# Side-chain replacements in a minibinder against an Arm DNA-binding domain

The target was an Arm DNA-binding domain-containing protein from Bacteroidales.

Target sequence: MKATVSVICYKHKVLANGESPLMVRIAKDGKRTMKSLGISVNPTYWDFAKNQPKGNCPNRNLIKQVILKTEIRKG

Starting minibinder: DDYEKFKNEIIDMFRDVGVSPKILKEIEKELDKLFRKVKKLSKKGDKKKIEKEMKKFVKNMKKILAKQKGLSADQAEQADFLMYEVLHFIDAQQ

This is the structural model for those sequences.
């Protein structure tokens, strides 16, 4: 059985700093669990079609590195 | 349609989290109301009104979920995340 792991941004959840959290979605056998990555972004810097930070996103390289480690390790 | 399929999936996930049948019925009513309004507004392309309905949904859902007793901290967190999964789904439909 294969789990699908993806990082997504909950743009409608606005944290105290005005940013939105990045979430790990783990989907297996028609069920899903979500966990916070513990980092957030301003959603204007997030590409929702690609689920990646845009080129001008602050901390873009760090965020891309975290996404890669998260998605490769599980799926 | 995709909304009905998603509704059934999300209700199952709320059940798996530990939400009682009584509260599940309230959640389903809120989902039906939201999806009915969003479908009409999507046809008009009225994204601002869709956003307004999403805010109402979050407000109402927080009240509904607060009635649920006996959830662990992890279960309550998952229920909160599921609420935002609904909004994420709606954005994907636009």
């Amino acid at each position: 059985m294969k789990a699908t792991v993806s990082v997504i941004c909950y743009k409608h959840k606005v944290l105290a700093n005005g940013e939105s959290p990045l979430m790990v979605r783990i989907a297996k056998d028609g069920k899903r669990t979500m966990k916070s990555l513990g980092i957030s972004v301003n959603p204007t810097y997030w590409d929702f079609a690609k689920n990646q930070p845009k080129g001008n996103c602050p901390n873009r390289n760090l965020i891309k590195q975290v996404i890669l480690k998260t998605e490769i390790r599980k799926g | 349609d995709d909304y009905e399929k998603f509704k059934n999936e999300i209700i199952d996930m709320f059940r798996d989290v530990g939400v009682s049948p009584k509260i599940l019925k309230e959640i389903e009513k809120e989902l039906d109301k939201l999806f009915r309004k969003v479908k009409k507004l999507s046809k008009k392309g009225d994204k601002k009104k869709i956003e307004k309905e999403m805010k109402k949904f979050v407000k109402n859902m927080k009240k509904i979920l607060a009635k649920q007793k006996g959830l662990s901290a992890d279960q309550a967190e998952q229920a909160d995340f599921l609420m935002y999964e609904v909004l994420h789904f709606i954005d994907a439909q636009q």

All structures and binding effects described here were computed, and none was measured.

## 1. M13N

M13N, in the binder's first helix, gave a better predicted binder than the starting design. Methionine had only rested against target R32. Asparagine kept that contact and added hydrogen bonds to R32 and the backbone of target G30, suggesting that a short amide suited this polar patch. Although binder E51 lost its hydrogen bond to target H12, the variant became the template, the design on which further replacements were made.

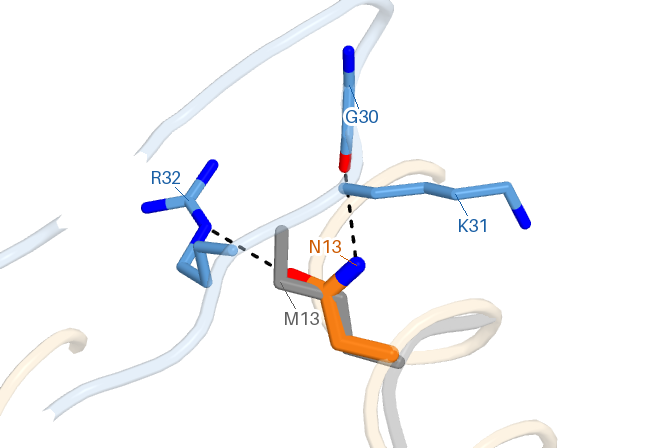
M13N beside target G30, K31 and R32, with the old side chain in gray, the new one in orange and target residues in blue. Only one of the repeated predictions is pictured each time, with dashes for its possible hydrogen bonds; the text follows the consensus of the predictions, so the two can differ.

## 2. E85P

The calculation strongly disfavored E85P, in binder helix 4, and the template was kept. Glutamate had formed salt bridges with target R25 and R32, hydrogen-bonded to Y10 and touched M34. The variant could not be placed reliably on the target, plausibly because proline removes the charge and can also distort a helix.

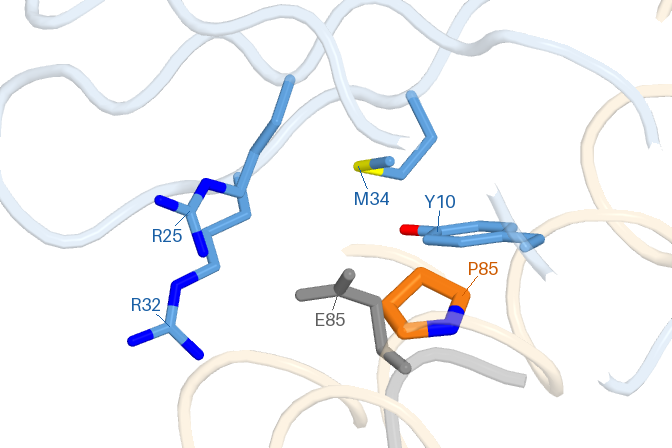
E85P with target Y10, R25, R32 and M34.

## 3. E9A

E9A, in helix 1, was expected to hurt greatly and was discarded. Glutamate had lain against target G30 and paired with R32, whereas alanine made no lasting contact. Binder N13 also lost its hydrogen bonds, so the acid may have helped hold this part of the interface together.

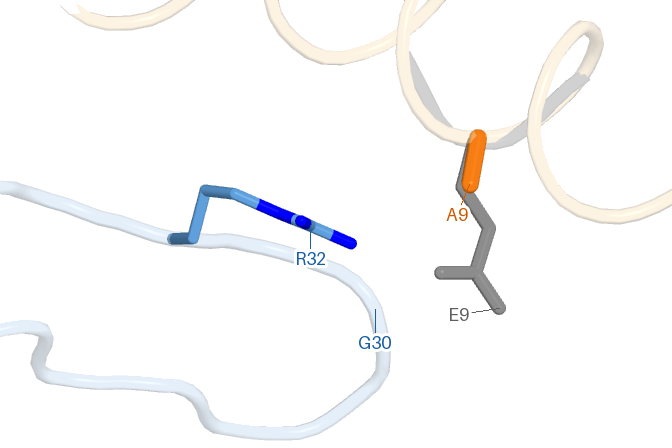
E9A with target G30 and R32.

## 4. Y84H

With Y84H in helix 4, the design was a poorer predicted binder, leaving the template unchanged. Histidine lay against target H12 and K13 just as tyrosine had. Its smaller, more polar ring may have covered them less well, though the contacts offered no clear explanation.

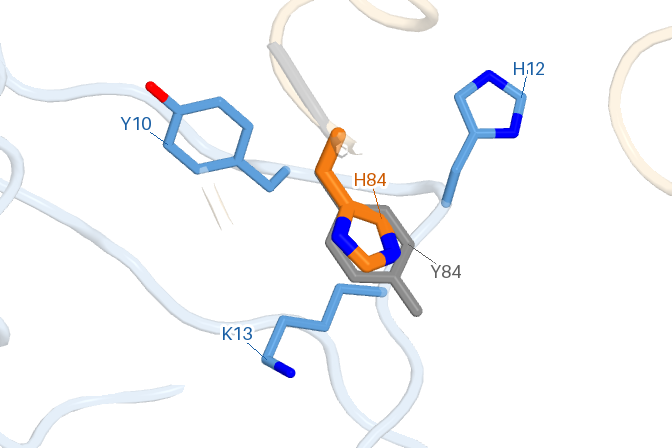
Y84H with target Y10, H12 and K13.

## 5. E51K and Q78P

Together, E51K in helix 3 and Q78P in helix 4 were strongly disfavored by the calculation and were dropped. Lysine lost the faint contact that binder E51 had with target H12. Proline only grazed target M34, giving up glutamine's hydrogen bond to its backbone. Helix strain or added positive charge near a basic target could have been responsible, but this step did not separate them.

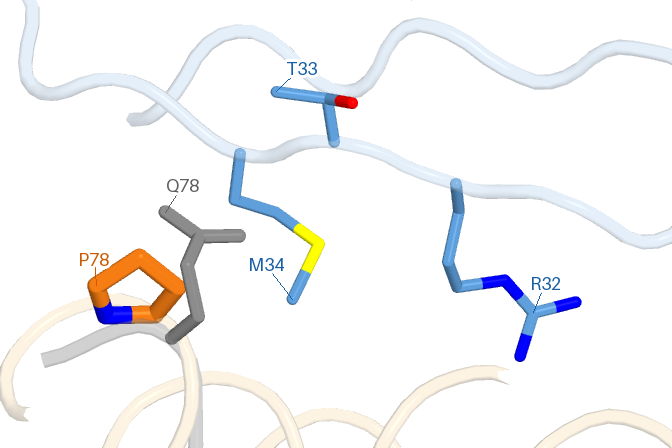
Q78P with target R32, T33 and M34.

## 6. Q78V

Q78V left predicted binding about the same and was not adopted. Valine merely brushed target T33 and M34 and could not hydrogen-bond to the M34 backbone. That bond therefore seemed dispensable, and its loss alone was unlikely to explain step 5.

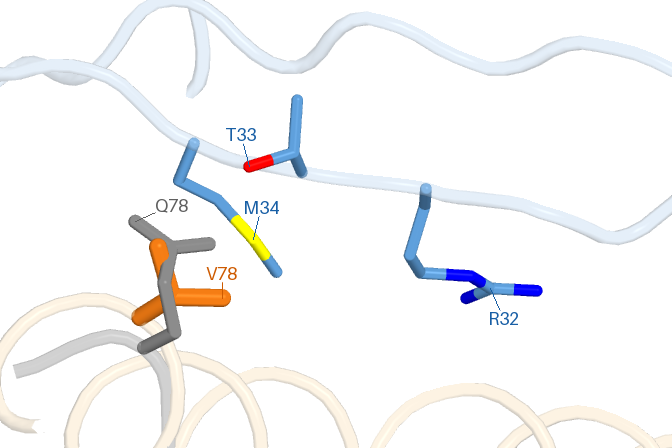
Q78V with target R32, T33 and M34.

## 7. E85F

E85F produced a much poorer predicted binder and was set aside. Phenylalanine settled against target I8, Y10 and R25, but the salt bridges to R25 and R32 and the side-chain hydrogen bond to Y10 disappeared. As phenylalanine fits readily into helices, the result suggested that the carboxylate itself mattered here.

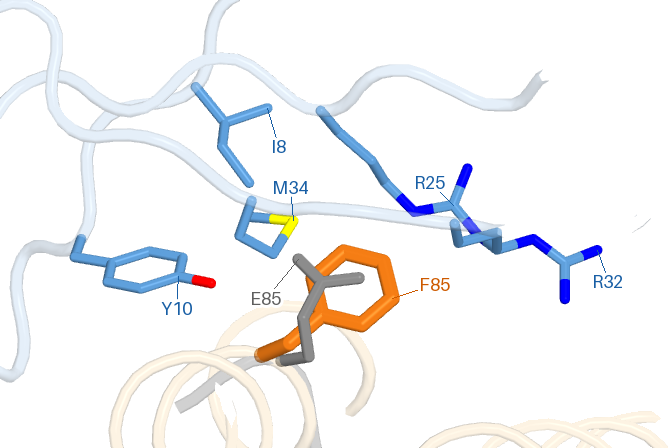
E85F with target I8, Y10, R25, R32 and M34.

## 8. N13D and M54K

The combination of N13D and M54K, the latter in helix 3, was expected to hurt substantially, so the template stayed. Aspartate exchanged asparagine's hydrogen bonds to target G30 and R32 for a salt bridge with R32. Lysine touched target H12 as methionine had, but brought positive charge to a lysine-flanked site. Either replacement could have caused the decline.

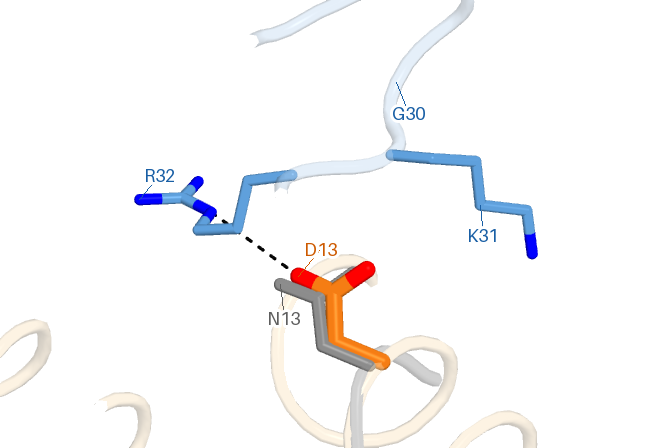
N13D with target G30, K31 and R32.

## 9. Y84D

The calculation disfavored Y84D, which was not retained. Aspartate gained a salt bridge with target K13 and touched Y10, but lost tyrosine's contact with H12. Binder M54 and F81 also lost their contacts with target H12 and Y10, respectively. Read alongside Y84H, this suggested that a large aromatic surface was worth more here than an extra ion pair.

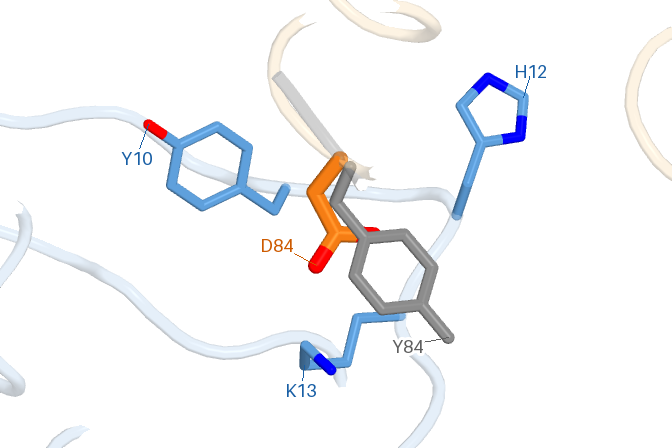
Y84D with target Y10, H12 and K13.

## 10. F81L and E85W

Pairing F81L with E85W in helix 4 made a far poorer predicted binder, and neither was kept. Binder F81 had nestled among target Y10, K13, P21, M23 and M34, while E85 had engaged R25 and R32. The variant had no dependable modelled position. Losing the acid might have sufficed, given step 7, so the effect of leucine remained unknown.

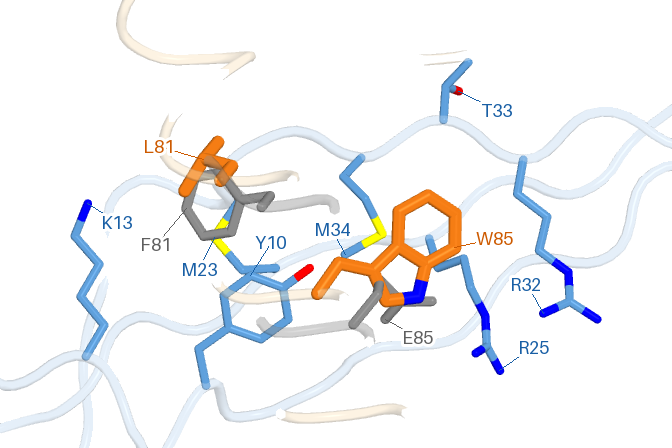
F81L and E85W with target Y10, K13, M23, R25, R32, T33 and M34.

## 11. L31T and I90V

L31T in binder helix 2 and I90V in helix 4 were jointly favored by the calculation, and both entered the template. Neither position made persistent contact with the target before or after, and binder F81 lost its contact with target K13. The contacts did not explain the gain, which could not be assigned to either replacement.

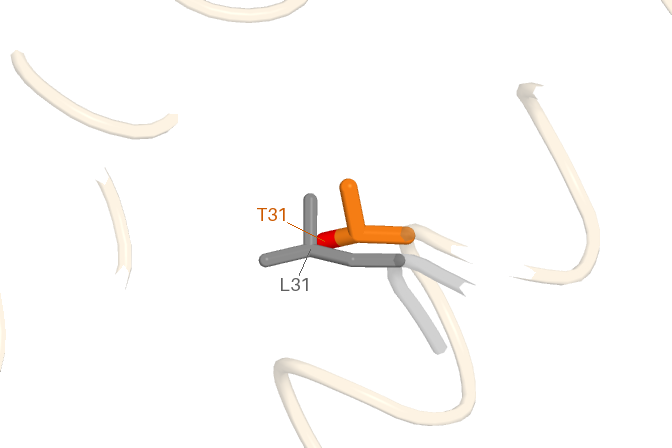
L31T in the binder, with no target residue close enough to be drawn.

## 12. Q78Y

Q78Y was expected to hurt markedly and was not carried forward. Tyrosine spread across target R32, T33 and M34, hydrogen-bonding to the backbone of R32 instead of M34. Meanwhile, binder N13 lost its hydrogen bond to target R32, and binder Y84 lost contact with target Y10. Since valine had been tolerated, the bulky ring may have displaced neighboring interactions.

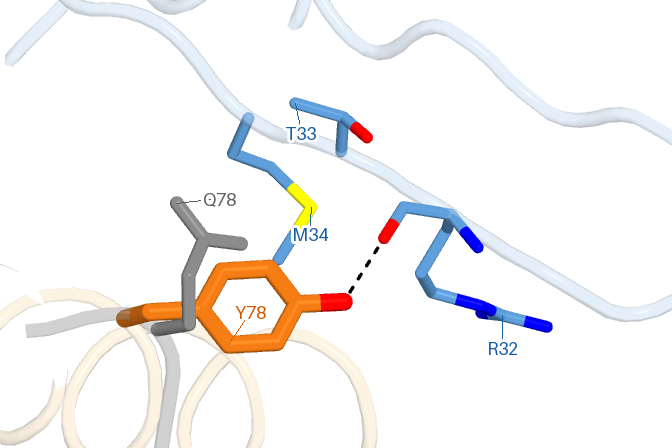
Q78Y with target R32, T33 and M34.

## 13. H88T

H88T, in helix 4, yielded a better predicted binder and became the new template. Histidine had leaned on target I8, whereas threonine only skimmed Y10 and R25. Binder N13 shifted its hydrogen bond from the side chain of target R32 to its backbone. A smaller residue may have let the helix sit more comfortably, although the contacts did not establish this.

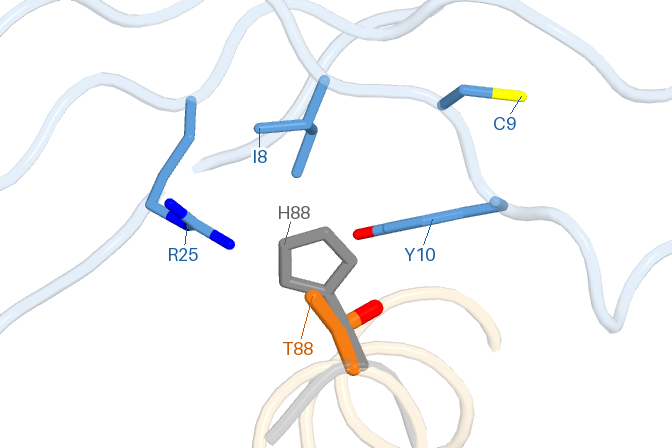
H88T with target I8, C9, Y10 and R25.

## 14. L87E

L87E, in helix 4, was heavily disfavored by the calculation, and leucine was retained. It had rested against target H12, and with glutamate the binding arrangement became uncertain. The histidine ring probably needed a nonpolar partner at this position, despite the lysines nearby.

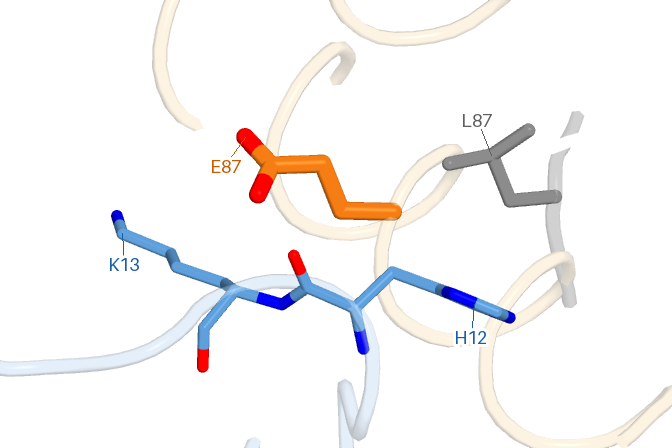
L87E, laid onto the earlier design's pose, with target H12 and K13.

## 15. F81K

Introducing F81K gave a much poorer predicted binder, so the template stood. Phenylalanine had contacted target Y10, M23 and M34, with its backbone hydrogen-bonded to Y10. No trustworthy placement emerged for the variant, consistent with the cost of putting a charged side chain into a largely nonpolar patch.

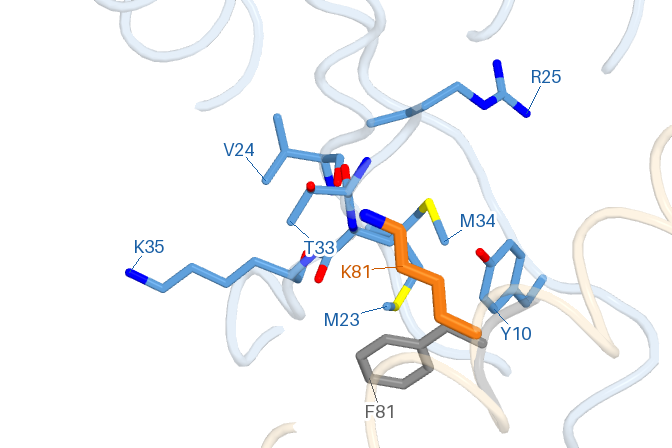
F81K, laid onto the earlier design's pose, with target Y10, M23, M34 and their neighbors.

## 16. M54Q

M54Q was expected neither to help nor to hurt appreciably, and methionine stayed. Glutamine preserved the contact with target H12. Elsewhere, binder N13 came to touch target K31, while binder D80 lost its salt bridge with target K13. Position 54 apparently tolerated a neutral polar side chain of similar length.

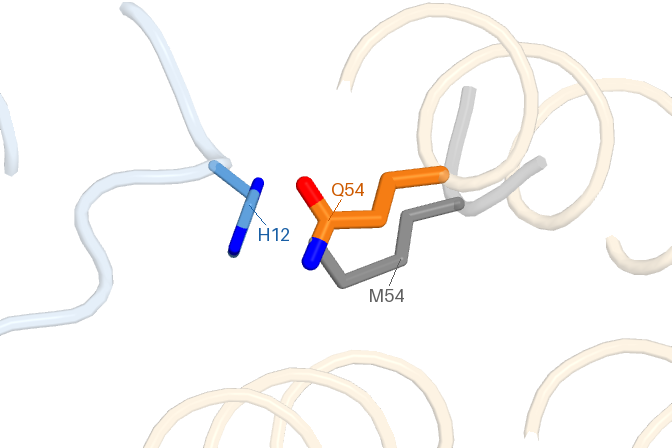
M54Q with target H12.

## The final design and the target's preferences

The best design came from step 13 and carried M13N, L31T, H88T and I90V. It was a far better predicted binder than the starting design, with a confidently modelled interface.

Final minibinder: DDYEKFKNEIIDNFRDVGVSPKILKEIEKETDKLFRKVKKLSKKGDKKKIEKEMKKFVKNMKKILAKQKGLSADQAEQADFLMYEVLTFVDAQQ

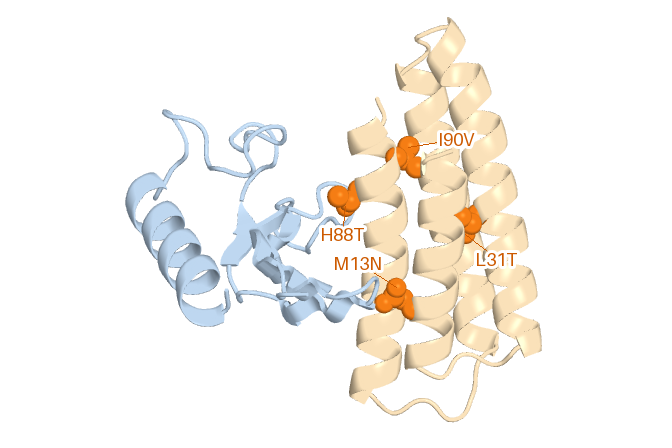
The final complex, with the target in pale blue, the binder in pale orange and side chains that differ from the start as orange spheres.

The predictions favored acids facing the target's arginines: binder E85 against R25 and R32, and binder E9 against R32. A neutral amide at binder position 13 suited the backbone of target G30 and R32. Binder D16, D80 and D91 paired with target K31, K13 and K11, respectively, but were never varied.

The calculation also favored aromatic and nonpolar cover from helix 4, with binder F81 on target Y10, M23 and M34, binder Y84 across target Y10, H12 and K13, and binder L87 on target H12. Threonine was preferred to histidine at binder position 88, while position 54 accepted methionine or glutamine and position 78 glutamine or valine.

On these predictions, a binder should avoid losing the acids at 9 and 85, placing charge at 81, 84 or 87, shrinking the ring at 84, or putting a bulky aromatic at 78. Both variants that introduced proline into helix 4 were also disfavored, although each carried other possible liabilities.